# Designing a minibinder against a RelE/ParE family toxin

A phenylalanine, set beside a proline in a loop, is the most distinctive residue of this site on a bacterial type II toxin-antitoxin system toxin of the RelE/ParE family. The binder is a helical miniprotein of 92 residues. Every structure and every effect on binding described here is computed, not measured.

Target sequence: MTIEPALSPDTRLRAVFYRASDGVEPVNDFINGLTERHQAAVDDQIERVNLLTVGHPHLPFPFGSQVEGEFRELRCHFGSTLYRILYRRSRQFVVLLHMFTKRTDTIPEGEKRISRDRWEDYRKRMNEQPRTPPRAIGQDAPPRRR

Starting binder: NEEEQEEQLKSILKVLKGKKKAKSDDEIRQYIKKYMDTDDIVNFFKFLIRQIREGKNIEIAIRVSNILTSSYGGKSEKIKKLAKEFLEVISQ

Structure prediction before any mutation:
């Protein structure tokens, strides 16, 4: 049995895209479908996550907020358009699970369910030995591909 | 969790108080307009009313609650209900 060592509080976080078993990266694909101006704004918010550490792991409001339990959201507001990226941490990784345009005064249950289902898929495949392609990401995360 | 949400709401209130100089009502309105959607306003208004009931941060909590009432009271039924609750709390 192998016990993973505790991370230093100074360890940098790294935003990574969840990748489904068919190789699709839903958040990456959502971003790639946006206008260039909106892509740049979303990319800027994601890069702010890469400046966080294990000891200080949360963007302050309005850039981040808690949703439920260990699920949190990244926020990008561009004019009247409200984008949300639901995520959860896995050690130093901020796993970007689901992105949507928010149109209601609460996050719809369906959006949260998608995030929970993808997290369970991530957990299952990251615990496989050996891990088979396509990987659920984590420590093998590639940079965002445009 | 509840503790993280409470800390976030406290930090928002700290921003609205200001650091060296108190923010004007217009600066507070601009912050809310720029950064807070209806969900955020509902959660923050609930927090402000709790602060008033508990006797904490009364001056700023009443001031911001007045702004939310006057500027957002008609925006949704949830905010209208909270504005009514706020007005009842301060009338006691």
């Amino acid at each position: 049995m192998t016990i993973e060592p505790a991370l230093s509080p100074d360890t940098r976080l790294r935003a990574v895209f969840y990748r489904a078993s068919d190789g699709v990266e839903p958040v990456n694909d959502f971003i790639n479908g946006l206008t260039e101006r909106h892509q740049a704004a979303v990319d800027d918010q994601i890069e702010r996550v890469n400046l966080l550490t294990v000891g200080h792991p949360h963007l302050p409001f309005p850039f981040g907020s808690q949703v439920e339990g260990e699920f949190r959201e990244l926020r990008c507001h561009f004019g009247s358009t409200l984008y949300r990226i639901l995520y959860r941490r896995s050690r130093q990784f901020v796993v970007l699970l689901h992105m949507f345009t928010k149109r209601t005064d609460t996050i719809p249950e369906g959006e949260k369910r998608i995030s929970r289902d993808r997290w369970e898929d991530y957990r299952k495949r990251m615990n496989e030995q050996p891990r088979t392609p396509p990987r659920a990401i984590g420590q093998d995360a590639p940079p965002r591909r445009r | 969790n509840e503790e993280e949400q409470e800390e976030q709401l406290k930090s928002i209130l700290k921003v609205l108080k200001g650091k060296k100089k108190a923010k004007s009502d217009d600066e507070i309105r601009q912050y809310i307009k720029k950064y807070m959607d209806t969900d955020d306003i509902v959660n923050f208004f609930k927090f402000l009313i709790r602060q008033i009931r508990e006797g904490k941060n009364i001056e700023i909590a009443i001031r911001v609650s007045n702004i939310l009432t006057s500027s957002y009271g008609g925006k949704s039924e949830k905010i209208k209900k909270l504005a009514k609750e706020f007005l009842e709390v301060i009338s006691q």

Each trial mutates the incumbent, the best binder so far, and is judged against it. The first incumbent is the starting design, which cannot be placed reliably on the target, so its contacts are unknown.

## The binder's helices and connecting loops

Trial 1 makes Y35W, enlarging an aromatic side chain in the binder's second helix. The variant is predicted to bind worse. Its placement also stays uncertain, so no particular contact can be blamed.

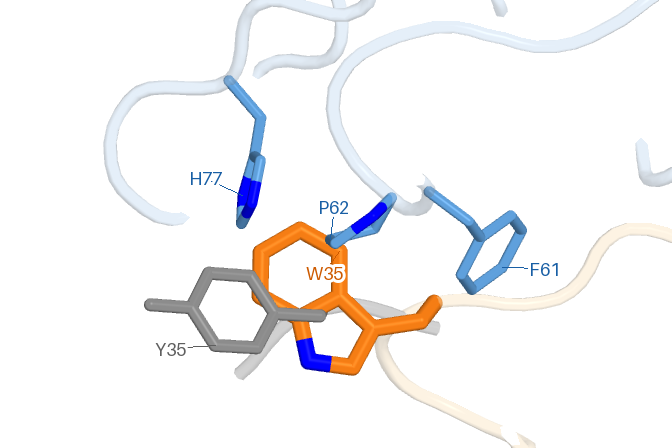
Y35W near target F61, P62 and H77, with the old side chain gray, the new one orange and target residues blue. Only one of the repeated predictions is pictured each time, with dashes for its possible hydrogen bonds; the text follows the consensus of the predictions, so the two can differ.

Trial 2, D37S, replaces an acid in the loop after that helix with a small, neutral hydroxyl group. It scores below the incumbent. The charge may be useful, although no dependable complex shows how.

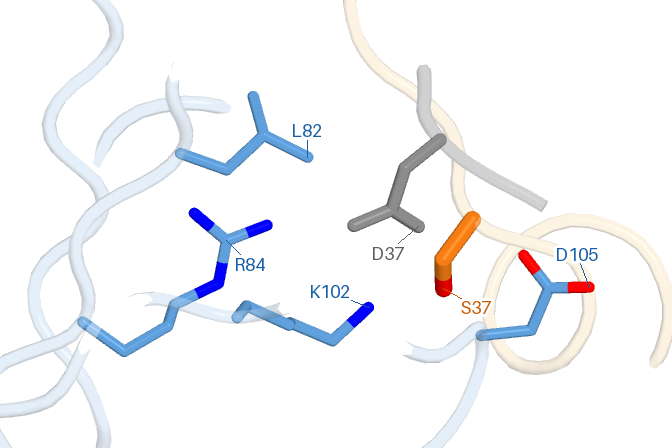
D37S with target L82, R84, K102 and D105.

In trial 3, N1D+Y31F puts an acid at the binder's amino terminus and removes a hydroxyl from the second helix. The pair is predicted to impair binding. Docking remains unresolved, and the two effects cannot be separated.

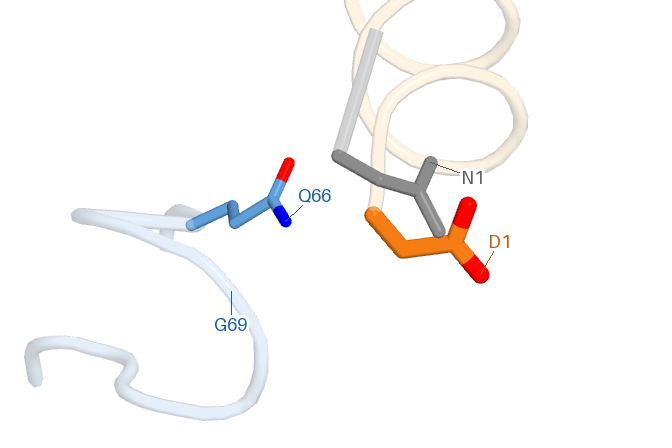
N1D beside target Q66 and G69.

Trial 4 introduces I12F, exchanging a branched aliphatic side chain in the first helix for a ring. This variant scores below the starting design and is likewise unplaced. Extra hydrophobic bulk is apparently no help here.

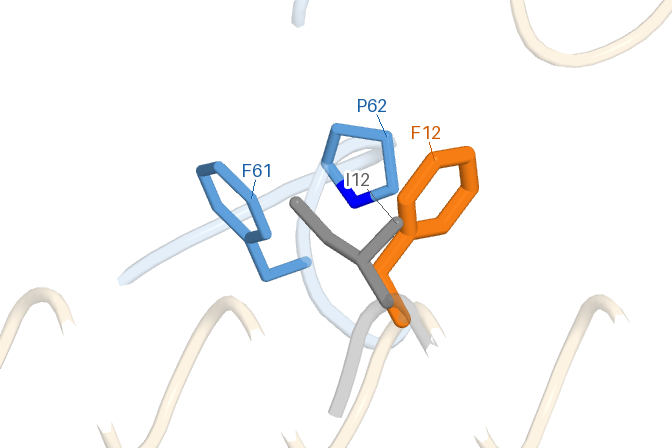
I12F near target F61 and P62, with the old binder superimposed on the new pose.

Trial 5 reverses the loop's charge with D37R. Predicted binding is worse, again without a settled complex. Since serine and arginine both fall short, the position may prefer an acid.

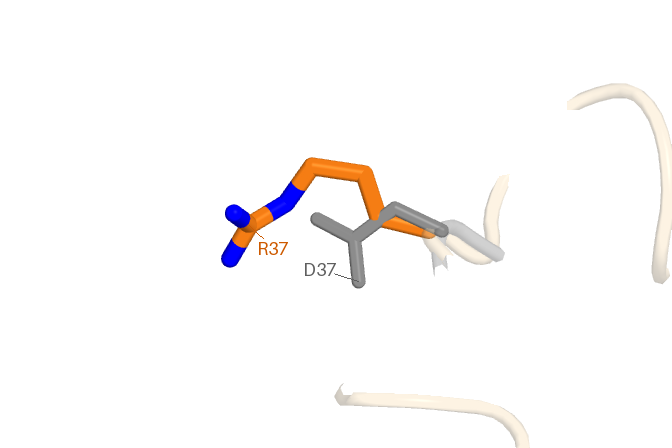
D37R, with the old binder superimposed on the new pose and no target residue close enough to draw.

Trial 6, D39G, removes an acidic side chain early in the third helix. The mutation is predicted to impair binding. There are no reliable contacts to interpret, but glycine could loosen the helix.

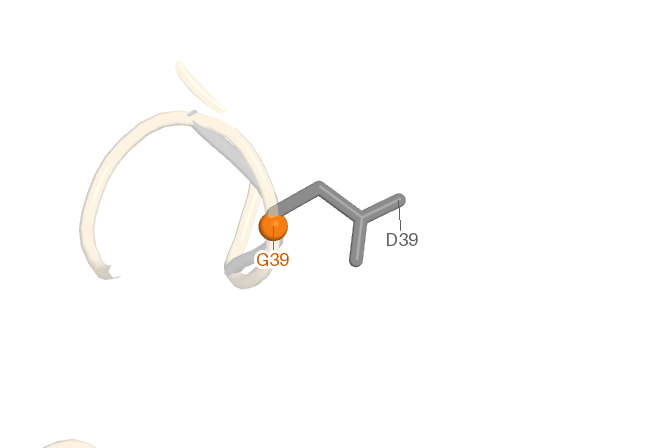
D39G, with the old binder overlaid on the new pose and no target residue in drawing range.

Trial 7 combines an acidic first residue with the loss of a second-helix ring, N1E+Y35L. It scores below the incumbent. The binding mode is still undefined, and either mutation could be responsible.

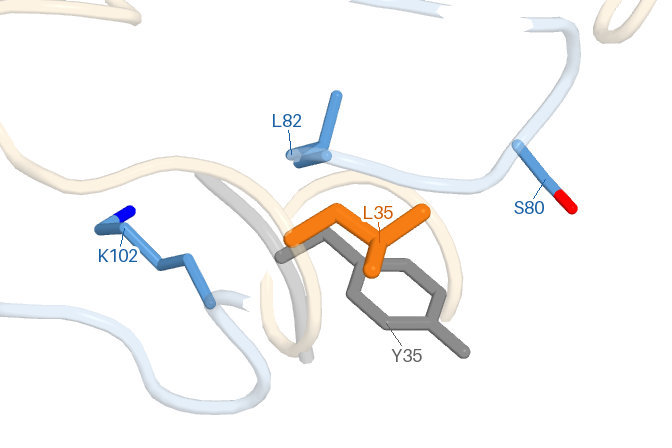
Y35L with target S80, L82 and K102, the old binder overlaid on the new pose.

In trial 8, K78H trades a lysine in the fifth helix for a mostly neutral histidine. Predicted binding is essentially unchanged, and no clear placement emerges. The incumbent is retained.

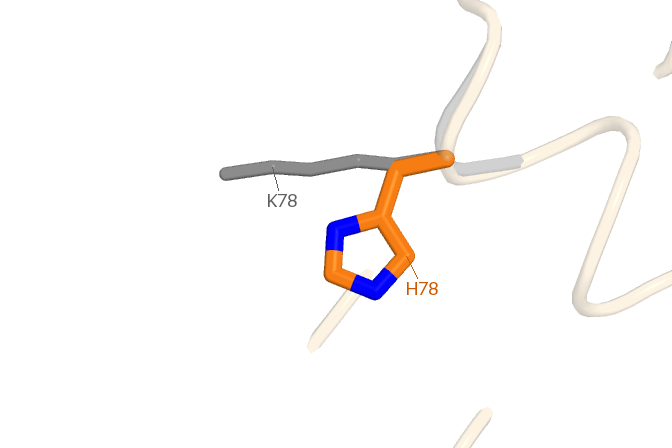
K78H, with the old binder superimposed on the new pose and no target residue near enough to show.

Trial 9, Y31H, puts a smaller, more polar ring in the second helix. The variant is predicted to bind worse. Lost hydrophobic surface is a possible cause, though the complex is too uncertain to confirm it.

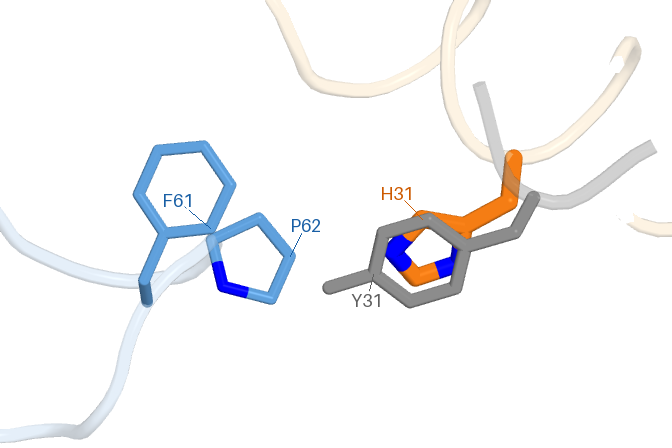
Y31H near target F61 and P62.

## The target's F61 loop and its surroundings

Trial 10 makes Q8E+K81E, adding acids to the first and fifth helices at positions with no established contacts. The pair is predicted to improve binding and becomes the incumbent. The binder now docks in a well-defined way. Its E8 lies against target F61, hydrogen bonds to target S65 and forms a salt bridge with target R72, while its E81 makes no persistent contact. A carboxylate suits a serine and an arginine, so E8 is the likelier contributor, but neither mutation is tested alone.

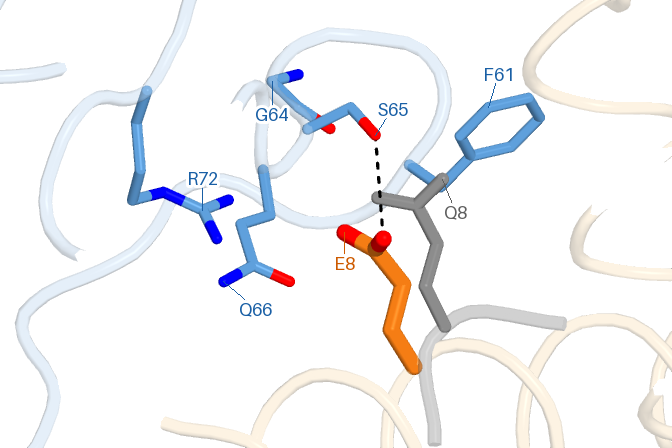
Q8E among target F61, G64, S65, Q66 and R72.

Trial 11 is K14V+T38E. Binder K14 has no lasting contact, whereas binder T38 hydrogen bonds to target D105 through both backbone and side chain. The variant scores below the incumbent and loses its defined placement. Glutamate would replace a hydrogen-bond donor with a charge that repels target D105, although K14V may also contribute.

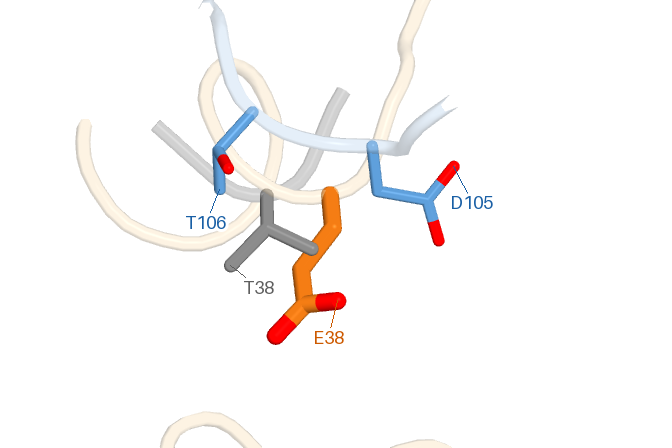
T38E beside target D105 and T106.

Trial 12 tests Y35L alone. The binder's tyrosine rests against target F61 and P62, and its backbone hydrogen bonds to target R75. Leucine is predicted to bind worse, and the docking becomes unreliable. With tryptophan also unfavorable in trial 1, the position seems to need the shape of tyrosine more than hydrophobicity in general.

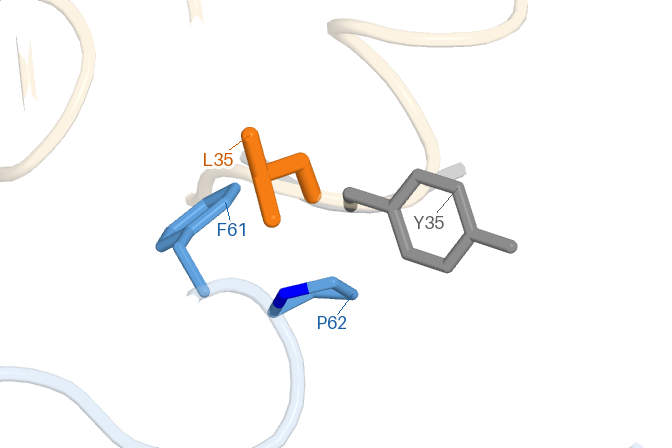
Y35L near target F61 and P62, with the variant superimposed on the earlier design's pose.

In trial 13, Y31F+N66R alters a binder ring that touches target F61 and a fourth-helix residue with no consistent partner. Together they are predicted to impair binding, leaving no trustworthy complex. Both pairs containing Y31F have now fallen short, which hints at a role for the hydroxyl without isolating it.

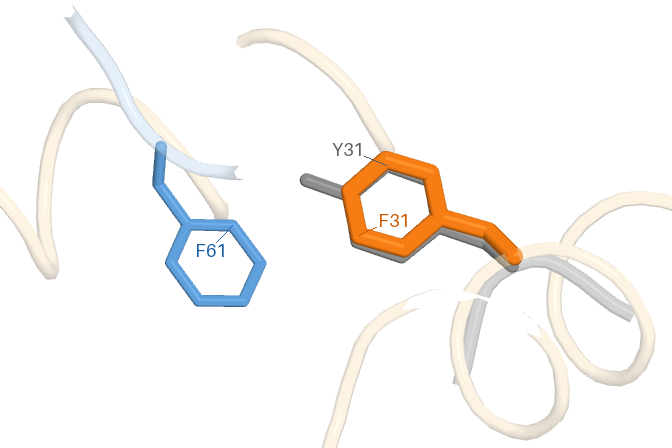
Y31F next to target F61.

Trial 14 applies I12T to another binder side chain in contact with target F61. It scores below the incumbent, and the placement turns uncertain. Threonine is smaller and more polar, while the phenylalanine of trial 4 is bulkier, so isoleucine probably offers a close nonpolar fit.

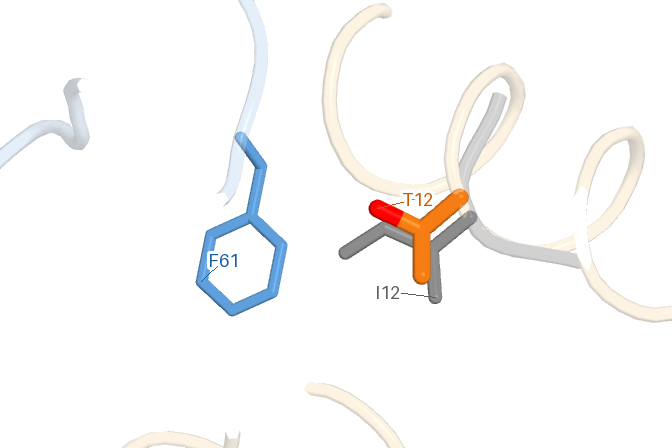
I12T next to target F61.

Trial 15 makes E8R+Q51R. Binder E8 engages target F61, S65 and R72, while binder Q51, in the third helix, has no stable contact. The variant is predicted to bind far worse and cannot be docked with confidence. An arginine facing target R72 would turn attraction into repulsion, a plausible cause, though the share due to Q51R is unknown.

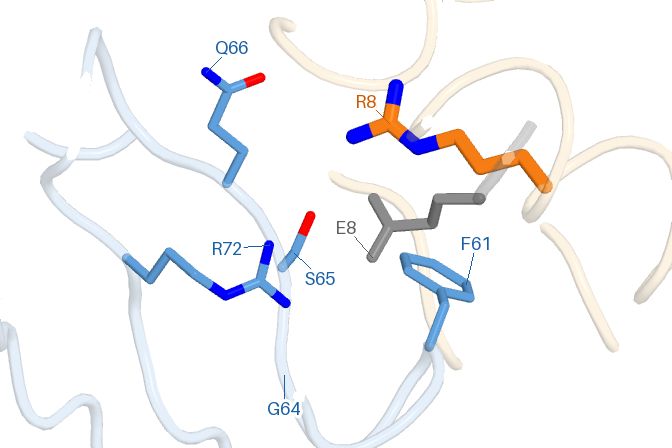
E8R with target F61, S65 and R72, the variant overlaid on the earlier design's pose.

Trial 16, I12T+Y35W, changes two binder residues that meet target F61, the tyrosine also touching target P62 and R75. It scores far below the incumbent, with no defined binding mode. The drop exceeds that of I12T alone, suggesting that tryptophan further disturbs the fit around the target's ring.

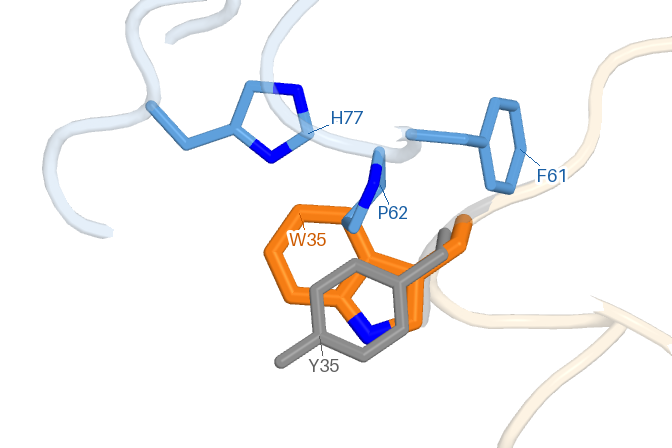
Y35W with target F61, P62 and H77.

## The binder's first helix along the target's strand and loops

Trial 17 shortens an acid with E4D. The binder's glutamate lies against target H58 and hydrogen bonds to it. The mutation is predicted to improve binding and is carried forward. D4 still touches the histidine but lacks the hydrogen bond. Elsewhere, binder N1 gains a backbone-to-backbone hydrogen bond with target G69, and binder E8 settles against target S65. The shorter side chain may let the helix seat more closely.

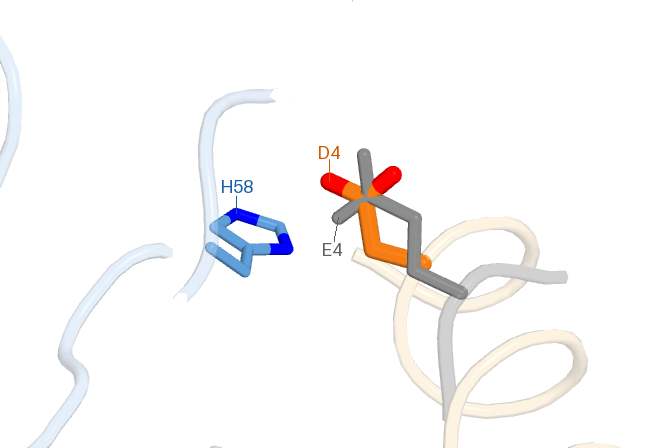
E4D beside target H58.

Trial 18 is Q5L+E8Q. Binder Q5 only grazes target Q66, while binder E8 contacts target F61 and S65, hydrogen bonds to the serine and pairs with target R72. Predicted binding is far worse, and the complex is no longer well defined. Losing the carboxylate is a reasonable explanation, consistent with trials 10 and 15, but leucine beside the polar target Q66 could also be costly.

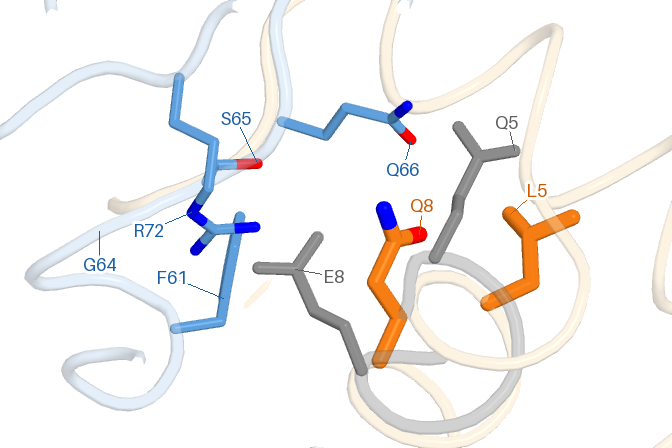
E8Q and Q5L with target F61, S65, Q66 and R72, the variant overlaid on the earlier design's pose.

Trial 19, L9D, puts an acid in place of a first-helix leucine that has no regular contact with the target. The variant scores far above the incumbent and replaces it. D9 has no regular contact either. Binder N1 gains a hydrogen bond to target E70, and binder E8 gains one to the backbone of target Q66 while losing its salt bridge with target R72. The effect appears indirect, perhaps a shift of the helix, and the contacts do not explain its size.

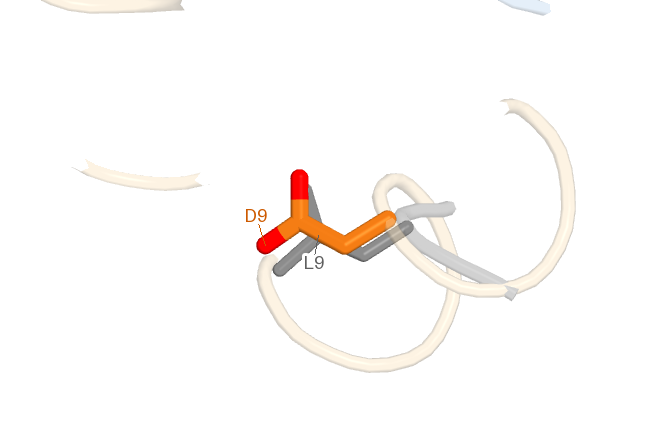
L9D, with no target residue close enough to draw.

## The assembled interface

The best design carries E4D+Q8E+L9D+K81E. It is predicted to bind far better than the starting design, and its interface is modelled with confidence.

Final binder: NEEDQEEEDKSILKVLKGKKKAKSDDEIRQYIKKYMDTDDIVNFFKFLIRQIREGKNIEIAIRVSNILTSSYGGKSEKIKELAKEFLEVISQ

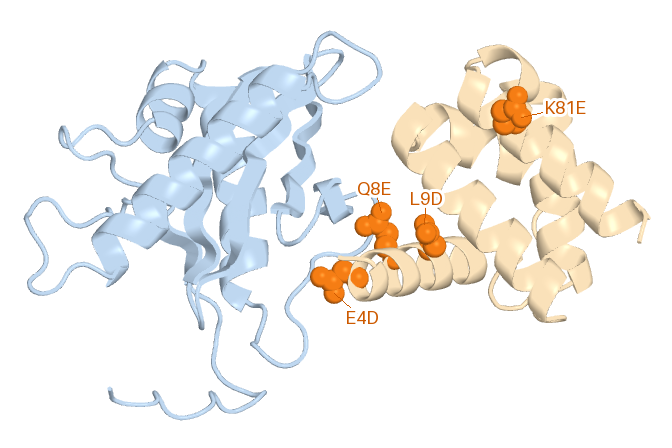
The final complex, with the target pale blue, the binder pale orange and side chains that differ from the start as orange spheres.

The predictions favor a close-fitting cluster around target F61, built from binder I12, Y31, Y35 and M36, with E8 and D40 also touching the ring. Isoleucine at 12 and tyrosines at 31 and 35 are preferred to the alternatives tried, although some were tested only in pairs or without a reliable structure.

Along the first helix, the predictions favor polar and acidic side chains. Binder N1 hydrogen bonds to target Q66, G69 and E70, and binder Q5 rests against target Q66. Aspartate at 4 suits target H58 despite the like charge of target E70 nearby. Glutamate at 8 hydrogen bonds to target S65 and the Q66 backbone, and its salt bridge to target R72 appears dispensable. Aspartate is favored at 9 even without direct contact.

The remaining contacts are largely complementary in charge. Binder D37 pairs with target K102, binder D40 with target R75, and binder K75 with target D105, though positions 40 and 75 are untested. Binder T38 donates hydrogen bonds to target D105, and binder D39 lies against target T106. The predictions argue against resizing the side chains at 12 and 35, putting histidine at 31, or removing the acids at 37 and 39. On the weaker evidence of paired mutations, they also disfavor a neutral or positive residue at 8 and an acid at 38.